# Designing a Minibinder Against an Sm Domain-Containing Protein

The target is an Sm domain-containing protein from Thermoproteota.

Target sequence: MASIMSPTPTRRFLAELQNLVGKRVEVVLVNGQRYRGTLLGFDHPELNLVLGDVEAEREKVPRLFLMGRVIAEIRAYELMLFDAREFADYIVRKLGLRPDAVRVYEDAGVVVVYNSIRVTANGVEGAGTLAAKISYLLKEYLEAKRRGEKPA

Starting binder sequence: DIKKEIKKFLKENGLDYLYEKYKDDIEDFLDNFYVIENENGEIRYKTKDGEIEVDDEFAIDYFGVDPKDEKEQEIAILLMKKMVEFKEKYLLNN

Here is the predicted structure of the unmutated complex.
């Protein structure tokens, strides 16, 4: 009998977790302990994590391996840096695009340029020169946001 | 196929460097932009995200040409027109 389990929910969970690799997270354990570190990786299906440059209350830990069964929450704050409307205004200004070239889907956190290039907090979907320019601007935008600056 | 015909056209006109310079742009347009006919019989272009107007301003932006480089703008416009010609030719002949 073929497995009818929906791969979308499981694949979406793993895809979202994979998108956190390289980003700062806070991991809350079932006992209430909290660790902040860079998510370096995870396994499947146990979801054990490895964090880098971890700050705990009284110590710094270069590498911390957390067993998945003791994890309650993984909190990701860097995903809130990207504001789709703000980024759309930024690229319109930087590239001199006409008003109807850019669409914003605020609820989805997506910017679409010329109905051919998709931008999210995670990157740019599209090929070619315009997509490369937008990818560079996304990098600059996010770096400015991490510094608490208004993107120029 | 359309990619082969465009390469041939450019080579015959001494412009094969444009295919190398804009390879990703050309192939993205050919692969991901679809010709449709609207209810008025007008030819339109569509991507997975919606309809797109393929005009001179689009061509300049799409190829990422410096807005102050008038010569490269003319090249981008010409290149886009040729890609459109070949895509429409394949629609009519298929």
């Amino acid at each position: 009998m073929a497995s009818i389990m929906s791969p979308t929910p499981t694949r979406r969970f793993l895809a979202e977790l994979q998108n956190l690799v390289g980003k700062r997270v806070e991991v809350v354990l079932v006992n209430g302990q909290r660790y902040r570190g860079t998510l370096l990786g995870f396994d499947h299906p146990e979801l054990n994590l490895v964090l880098g440059d971890v700050e705990a209350e009284r110590e710094k830990v270069p590498r911390l391996f957390l067993m998945g069964r003791v994890i309650a929450e993984i909190r990701a704050y860097e995903l809130m840096l990207f504001d789709a409307r703000e980024f759309a205004d930024y690229i319109v200004r930087k590239l001199g695009l006409r008003p109807d070239a850019v669409r914003v889907y605020e609820d989805a956190g997506v910017v679409v340029v010329y109905n051919s290039i998709r931008v999210t907090a995670n990157g740019v979907e599209g090929a070619g020169t315009l997509a490369a320019k937008i990818s560079y601007l996304l990098k600059e935008y996010l770096e400015a946001k991490r510094r608490g600056e208004k993107p120029a | 196929d359309i990619k082969k015909e465009i390469k041939k056209f450019l080579k015959e006109n001494g412009l094969d460097y444009l295919y190398e310079k804009y390879k990703d742009d050309i192939e993205d347009f050919l692969d991901n932009f679809y010709v449709i006919e609207n209810e008025n019989g007008e030819i339109r272009y569509k991507t997975k995200d919606g309809e797109i107007e393929v005009d001179d301003e689009f061509a300049i932006d799409y190829f990422g040409v410096d807005p102050k480089d008038e010569k490269e703008q003319e090249i981008a416009i010409l290149l886009m027109k040729k890609m459109v010609e070949f895509k429409e030719k394949y629609l009519l002949n298929n």

Every structure and every effect described here is computed by a structural model, and none has been measured, so each is a likely but unverified prediction.

1. The first mutation is glutamate 53 to leucine, in a binder loop. It is predicted to impair binding, and the starting design remains the best design so far. In that design, Glu53 makes only slight contact with the target's Arg98. With leucine, the model gives no placement it can be sure of, so there are no new contacts to compare. Replacing a negative side chain with a greasy one near a positive arginine may contribute, but so light a contact makes this a tentative reason.

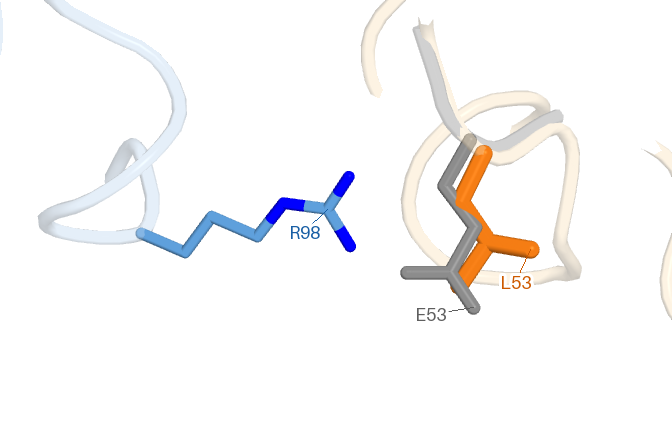
Glutamate 53 to leucine, with the old side chain in gray, the new one in orange and the target's Arg98 in blue. Dashes in these pictures mark polar contacts in a single prediction; only those that persist from model to model count as bonds in the text.

2. The next round changes phenylalanine 63 to tryptophan, in the binder's third helix. This is predicted to be severely damaging, and the mutation is not kept. Phe63 only grazes the target's Thr129, and the model cannot settle on a bound arrangement for the tryptophan version. Both side chains are aromatic, so the larger size of tryptophan is a possible cause. The one faint contact does not by itself explain so large an effect.

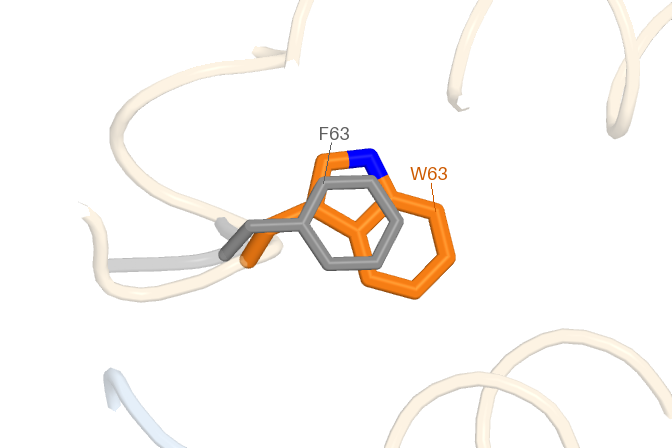
Phenylalanine 63 to tryptophan, laid onto the earlier design's pose; no target residue is close enough to be drawn.

3. Aspartate 25 to lysine comes next, in the binder's second helix. The variant is expected to be a far weaker binder, so the best design so far is unchanged. Asp25 sits against the target's Gly128 and Thr129, and its side chain hydrogen-bonds both to the backbone of Thr129 and to that residue's side chain. Lysine reverses the charge and is longer, and the predicted interface is no longer reliable. Probably the lysine cannot stand in for the compact, negative aspartate in these hydrogen bonds.

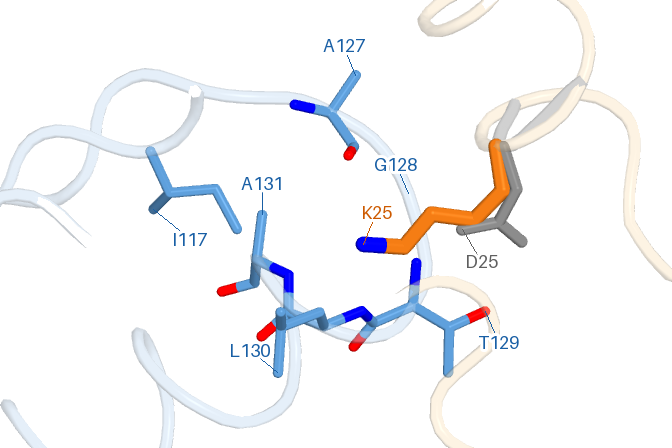
Aspartate 25 to lysine, laid onto the earlier design's pose, with the target's Ile117, Ala127, Gly128, Thr129, Leu130 and Ala131.

4. This round makes the same kind of charge reversal one helical turn along, with the mutation aspartate 28 to lysine. It is predicted to be strongly damaging and is dropped. Asp28 lies against the target's Ala127, a small residue in a loop. No dependable pose is found for the lysine variant, so the fate of that contact is unknown. The longer side chain and the reversed charge both arrive with this one mutation, and either could be at fault.

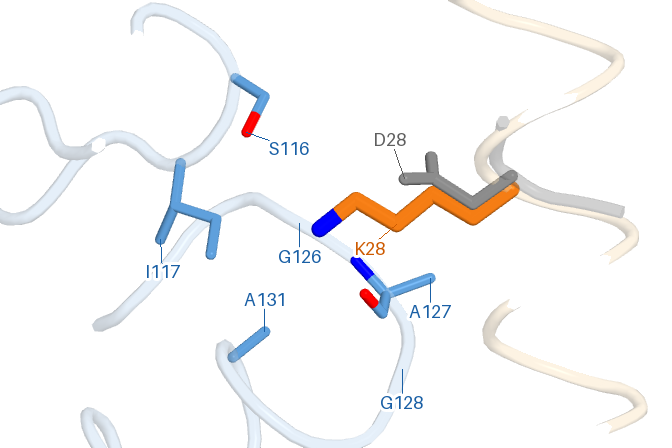
Aspartate 28 to lysine, laid onto the earlier design's pose, with the target's Ser116, Ile117, Gly126, Ala127, Gly128 and Ala131.

5. Here position 25 is changed again, this time from aspartate to tyrosine. The mutation is predicted to impair binding greatly, and aspartate stays. Tyrosine can form hydrogen bonds, but it is much bulkier than aspartate and carries no negative charge. The model loses confidence in the complex, so the contacts with Gly128 and Thr129 cannot be traced. As with lysine, the likely problem is the loss of a small, charged hydrogen-bonding group beside the target's Thr129.

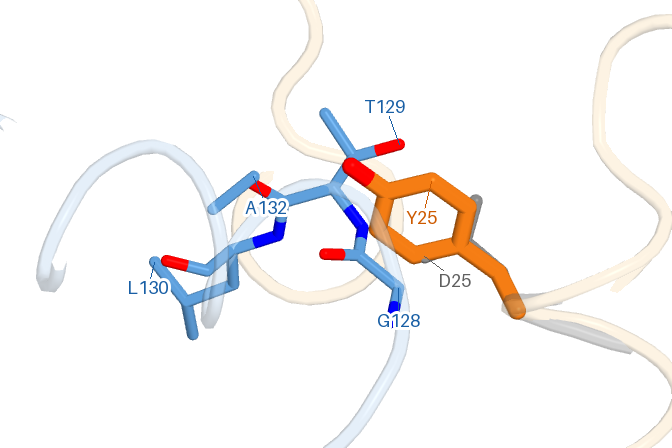
Aspartate 25 to tyrosine, laid onto the earlier design's pose, with the target's Gly128, Thr129, Leu130 and Ala132.

6. A gentler replacement at the same position is aspartate 25 to glutamine. It too is predicted to be highly damaging, and it is not carried forward. Glutamine is polar and can hydrogen-bond, yet it is neutral and slightly longer than aspartate. Again the model offers no trustworthy placement. Lysine, tyrosine and glutamine all remove the negative charge and all add length, so these three results together suggest that polarity alone is not enough here. They do not separate charge from size.

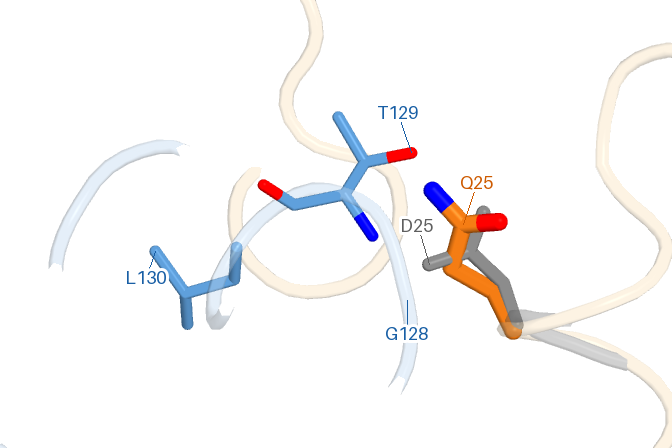
Aspartate 25 to glutamine, laid onto the earlier design's pose, with the target's Gly128, Thr129 and Leu130.

7. Threonine 47 to alanine is a mutation in a binder loop. It is predicted to improve binding, and the alanine version becomes the best design so far. Thr47 touches the target's Asn115, and its side chain hydrogen-bonds to that residue's backbone. Alanine gives up this bond but still rests against Asn115 and also reaches Ser116. Meanwhile, the neighboring binder residues Lys48 and Asp49 gain backbone-to-backbone hydrogen bonds with Asn115. A smaller side chain may let the loop settle closer to the target, more than repaying the lost bond.

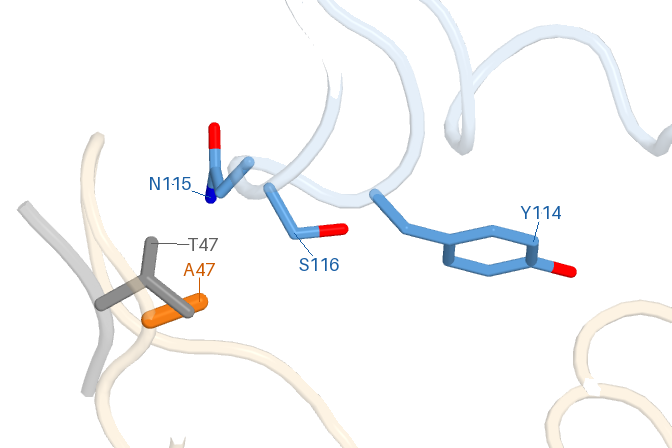
Threonine 47 to alanine, with the target's Tyr114, Asn115 and Ser116.

8. In the third helix, glutamate 57 to proline is tried on the alanine 47 design. The mutation is predicted to be tolerated, with binding about the same, and glutamate is retained. Glu57 lies along the target's Arg98 and forms a salt bridge with it. Proline loses both, keeping only a glancing contact with Tyr114, while the binder's Lys48 comes to rest against the target's Arg118. That new contact may offset part of the loss. The salt bridge, at least, does not appear to be indispensable in the model.

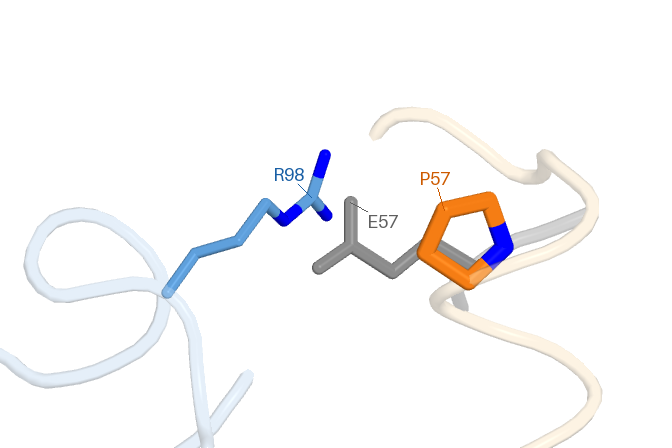
Glutamate 57 to proline, with the target's Arg98.

9. Tyrosine 62 to isoleucine alters another position in the third helix. The variant is expected to be a stronger binder and is adopted as the best design so far. Tyr62 has only light contact with the target's Thr129 and Leu130. Isoleucine keeps both of these and adds an equally light one with Tyr114. A compact, nonpolar side chain may suit this edge of the interface, which includes the greasy Leu130, although such small changes in contact explain the gain only in part.

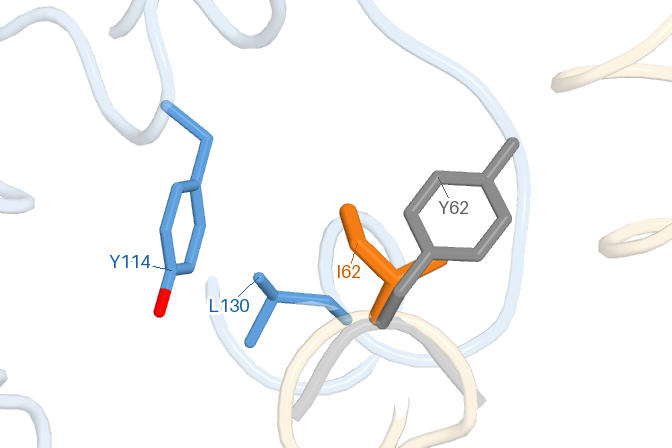
Tyrosine 62 to isoleucine, with the target's Tyr114 and Leu130.

10. The mutation isoleucine 52 to alanine trims a side chain in the binder loop. It is predicted to be damaging, and isoleucine is kept. Ile52 sits against the target's Asn115, whereas alanine loses that contact and just brushes Tyr114. The simplest reading is one of size: alanine is also nonpolar, but it is probably too short to cover this part of the target's surface.

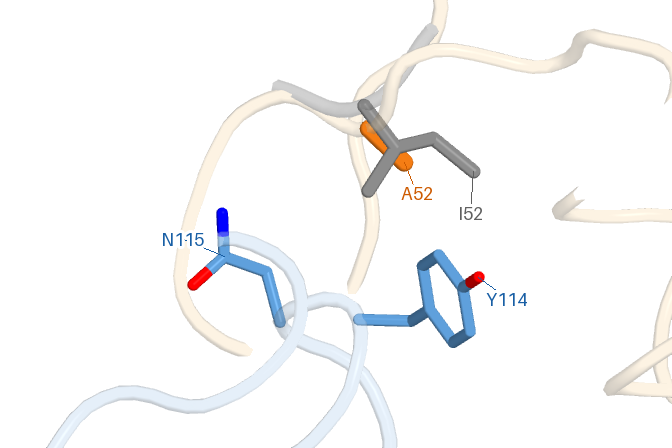
Isoleucine 52 to alanine, with the target's Tyr114 and Asn115.

11. Glycine 50 to aspartate puts a side chain where the same loop had none. This is predicted to impair binding severely, and the best design so far stands. Gly50 only skims the target's Asn115, but its neighbors Lys48, Asp49 and Glu51 all make backbone hydrogen bonds to that residue. The aspartate variant has no pose that the model trusts. Added bulk, added charge or both may disturb this closely held stretch.

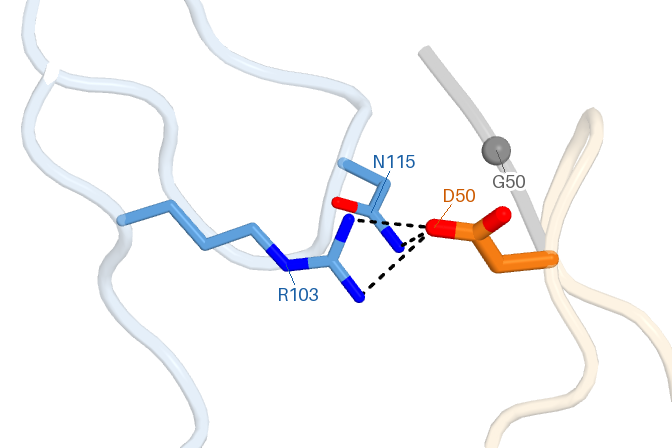
Glycine 50 to aspartate, with the target's Arg103 and Asn115.

12. Position 57 returns with glutamate to phenylalanine. The mutation is predicted to be strongly damaging, so glutamate remains. Phenylalanine still lies against the target's Arg98 but cannot form the salt bridge, and the binder's Ile52 loses its contact with Asn115. Since proline also lacks the salt bridge and is tolerated, that loss alone is a poor explanation. The bulk of the aromatic ring, and the accompanying loss at Ile52, are more plausible.

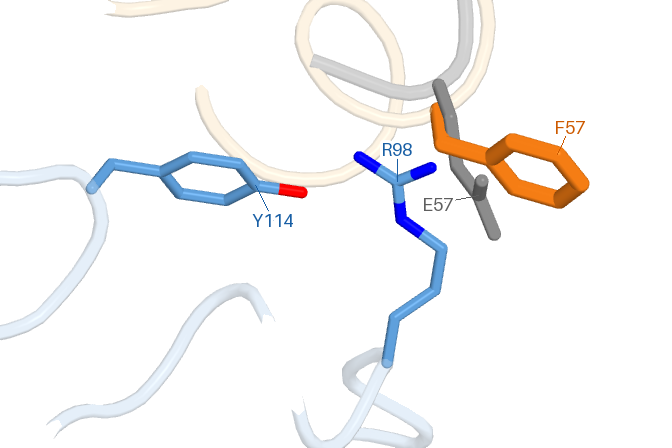
Glutamate 57 to phenylalanine, with the target's Arg98 and Tyr114.

13. Next, phenylalanine 58 to serine replaces a large aromatic side chain in the third helix with a small polar one. The result is expected to be a much weaker binder, and the mutation is set aside. Phe58 rests against the target's Tyr114, one aromatic residue against another. With serine the model no longer finds a convincing complex. Serine has neither the size nor the greasy surface to replace phenylalanine, which probably accounts for much of the damage.

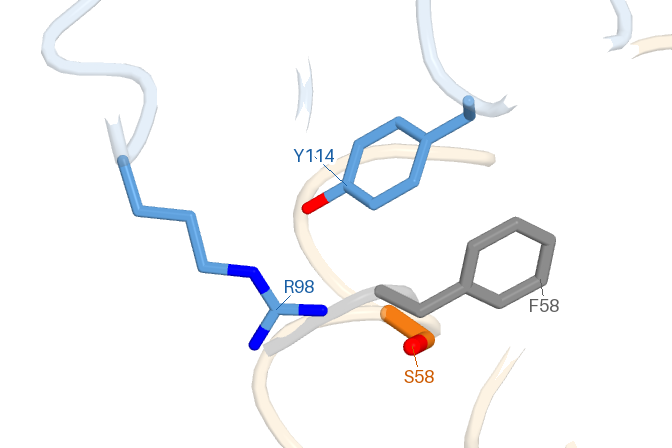
Phenylalanine 58 to serine, laid onto the earlier design's pose, with the target's Arg98 and Tyr114.

14. Aspartate 61 to phenylalanine makes the opposite kind of swap nearby, from small and charged to large and greasy. It is predicted to be severely damaging, and aspartate is kept. Asp61 touches the target's Leu97 and Tyr114 and hydrogen-bonds to Tyr114. Phenylalanine touches both residues and adds Leu95, but it cannot make the hydrogen bond. More contact is evidently not enough in the model, and the lost polar interaction is a likely reason.

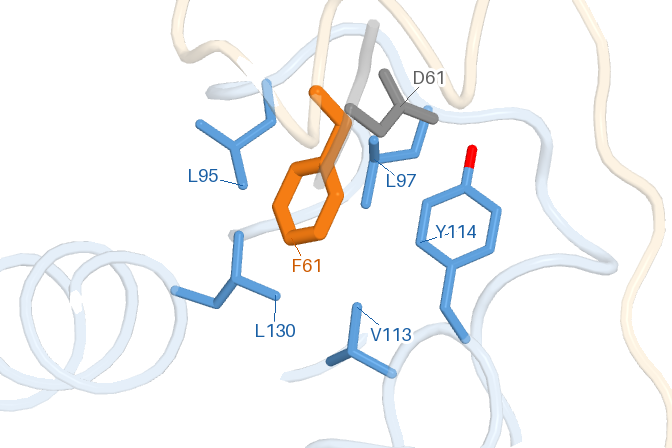
Aspartate 61 to phenylalanine, with the target's Leu95, Leu97, Val113, Tyr114 and Leu130.

15. A second replacement at position 28 is aspartate to histidine. Binding is predicted to be greatly impaired, and the best design so far does not change. Histidine is shorter than lysine and need not be positively charged, yet here too the model reaches no firm placement against Ala127. Both replacements are larger than aspartate and lack its negative charge, so either feature could matter beside this small target residue.

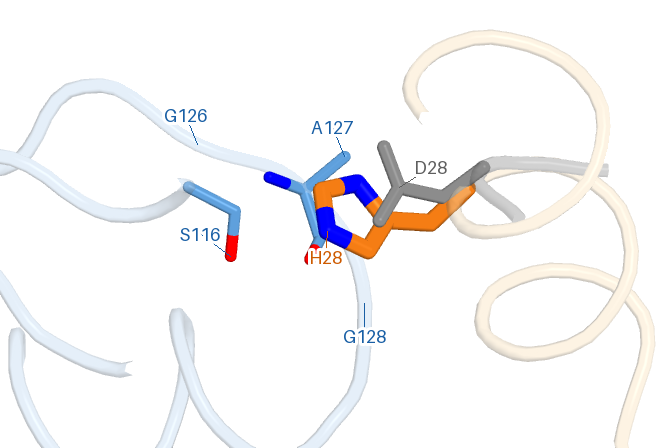
Aspartate 28 to histidine, laid onto the earlier design's pose, with the target's Ser116, Gly126, Ala127 and Gly128.

16. Glycine 50 to asparagine tests a neutral side chain of almost the same size as aspartate. The mutation is predicted to be highly damaging, and glycine stays. As before, no clear picture of the bound state emerges, so the contact with Asn115 cannot be followed. Because asparagine carries no charge, charge cannot be the shared cause of the two failures at this position. The presence of any side chain at all is the likelier one.

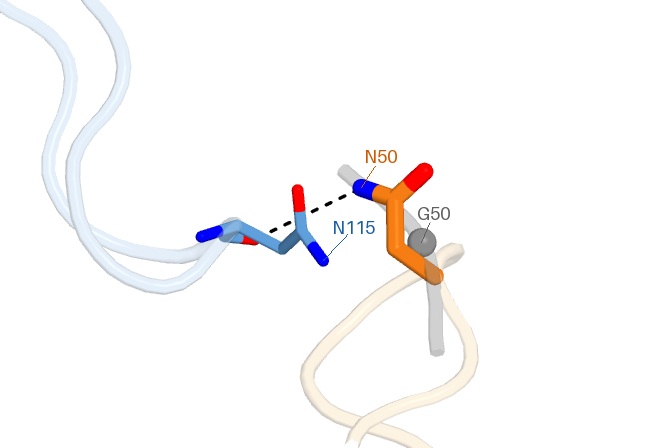
Glycine 50 to asparagine, with the target's Asn115.

17. Aspartate 49 to tyrosine changes a loop residue that faces the target's strands. It is predicted to be advantageous, and the tyrosine version becomes the best design so far. Asp49 touches Val112 and Asn115 and forms a salt bridge with Arg118. Tyrosine gives up the salt bridge but keeps the backbone hydrogen bonding with Asn115, and it spreads over Ile4, Val112, Asn115, Ser116 and Arg118. Nearby, the binder's Lys48 loses a salt bridge with the target's Glu125 and also an unfavorable closeness to Arg118. The broad aromatic surface probably outweighs the lost charge pairs.

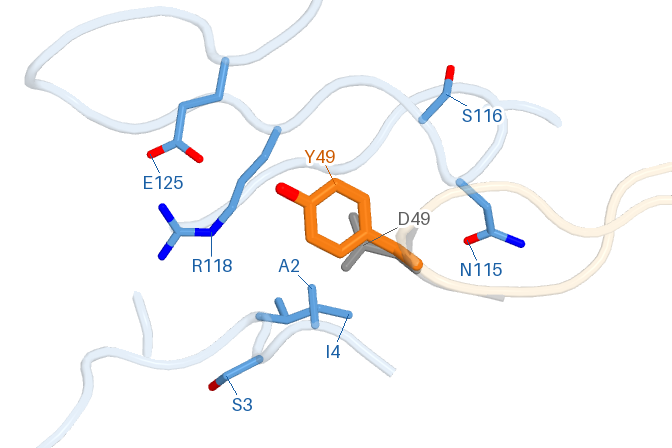
Aspartate 49 to tyrosine, with the target's Ala2, Ser3, Ile4, Asn115, Ser116, Arg118 and Glu125.

18. Finally, phenylalanine 33 to tryptophan enlarges an aromatic side chain in a binder loop. The mutation is predicted to be strongly damaging and is rejected. Both the old and the new side chain rest against the target's Ser116, so the contacts do not explain the result. The extra size of tryptophan may be hard to accommodate, but that is only a guess.

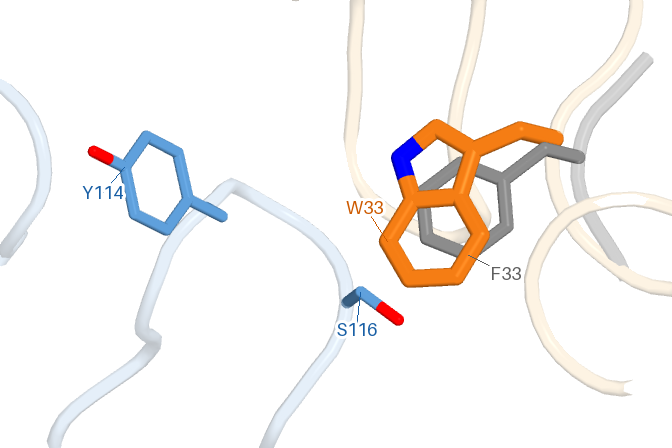
Phenylalanine 33 to tryptophan, with the target's Tyr114 and Ser116.

The overall best is the design from round 17, which carries alanine 47, isoleucine 62 and tyrosine 49. It is predicted to be a far stronger binder than the starting design.

Final binder sequence: DIKKEIKKFLKENGLDYLYEKYKDDIEDFLDNFYVIENENGEIRYKAKYGEIEVDDEFAIDIFGVDPKDEKEQEIAILLMKKMVEFKEKYLLNN

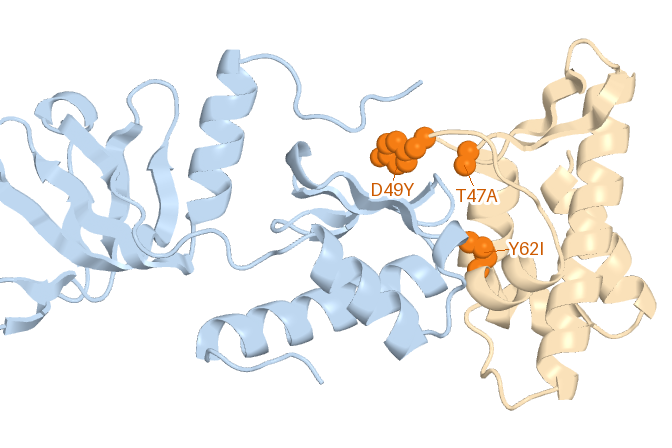
The whole final complex, with the target in pale blue, the binder in pale orange and the side chains that differ from the start as orange spheres.

What does this target want from a binder? The predictions favor a loop, residues 47 to 52, that lies close along the target's Asn115. In it, position 47 does well with a small side chain, position 49 with a broad aromatic one, and position 52 with a nonpolar one larger than alanine. Position 50 is best left as glycine, since both side chains tried there are predicted to be very harmful.

In the helices, the predictions favor aspartate at 25, near Thr129; at 28, near Ala127; and at 61, where it hydrogen-bonds to Tyr114. Phenylalanine at 58 suits the aromatic Tyr114 better than serine does, and isoleucine at 62 is preferred to tyrosine. Position 57 is more forgiving: proline is tolerated, but phenylalanine is not.

The main things to avoid are reversing or removing the charge of those aspartates, and adding bulk at tight positions. Tryptophan in place of phenylalanine at 33 or 63 is predicted to be very costly, for reasons the contacts leave unclear. Nor is a salt bridge always worth protecting: at position 49, wider contact is predicted to be worth more, whereas at position 61 extra contact does not make up for a lost hydrogen bond.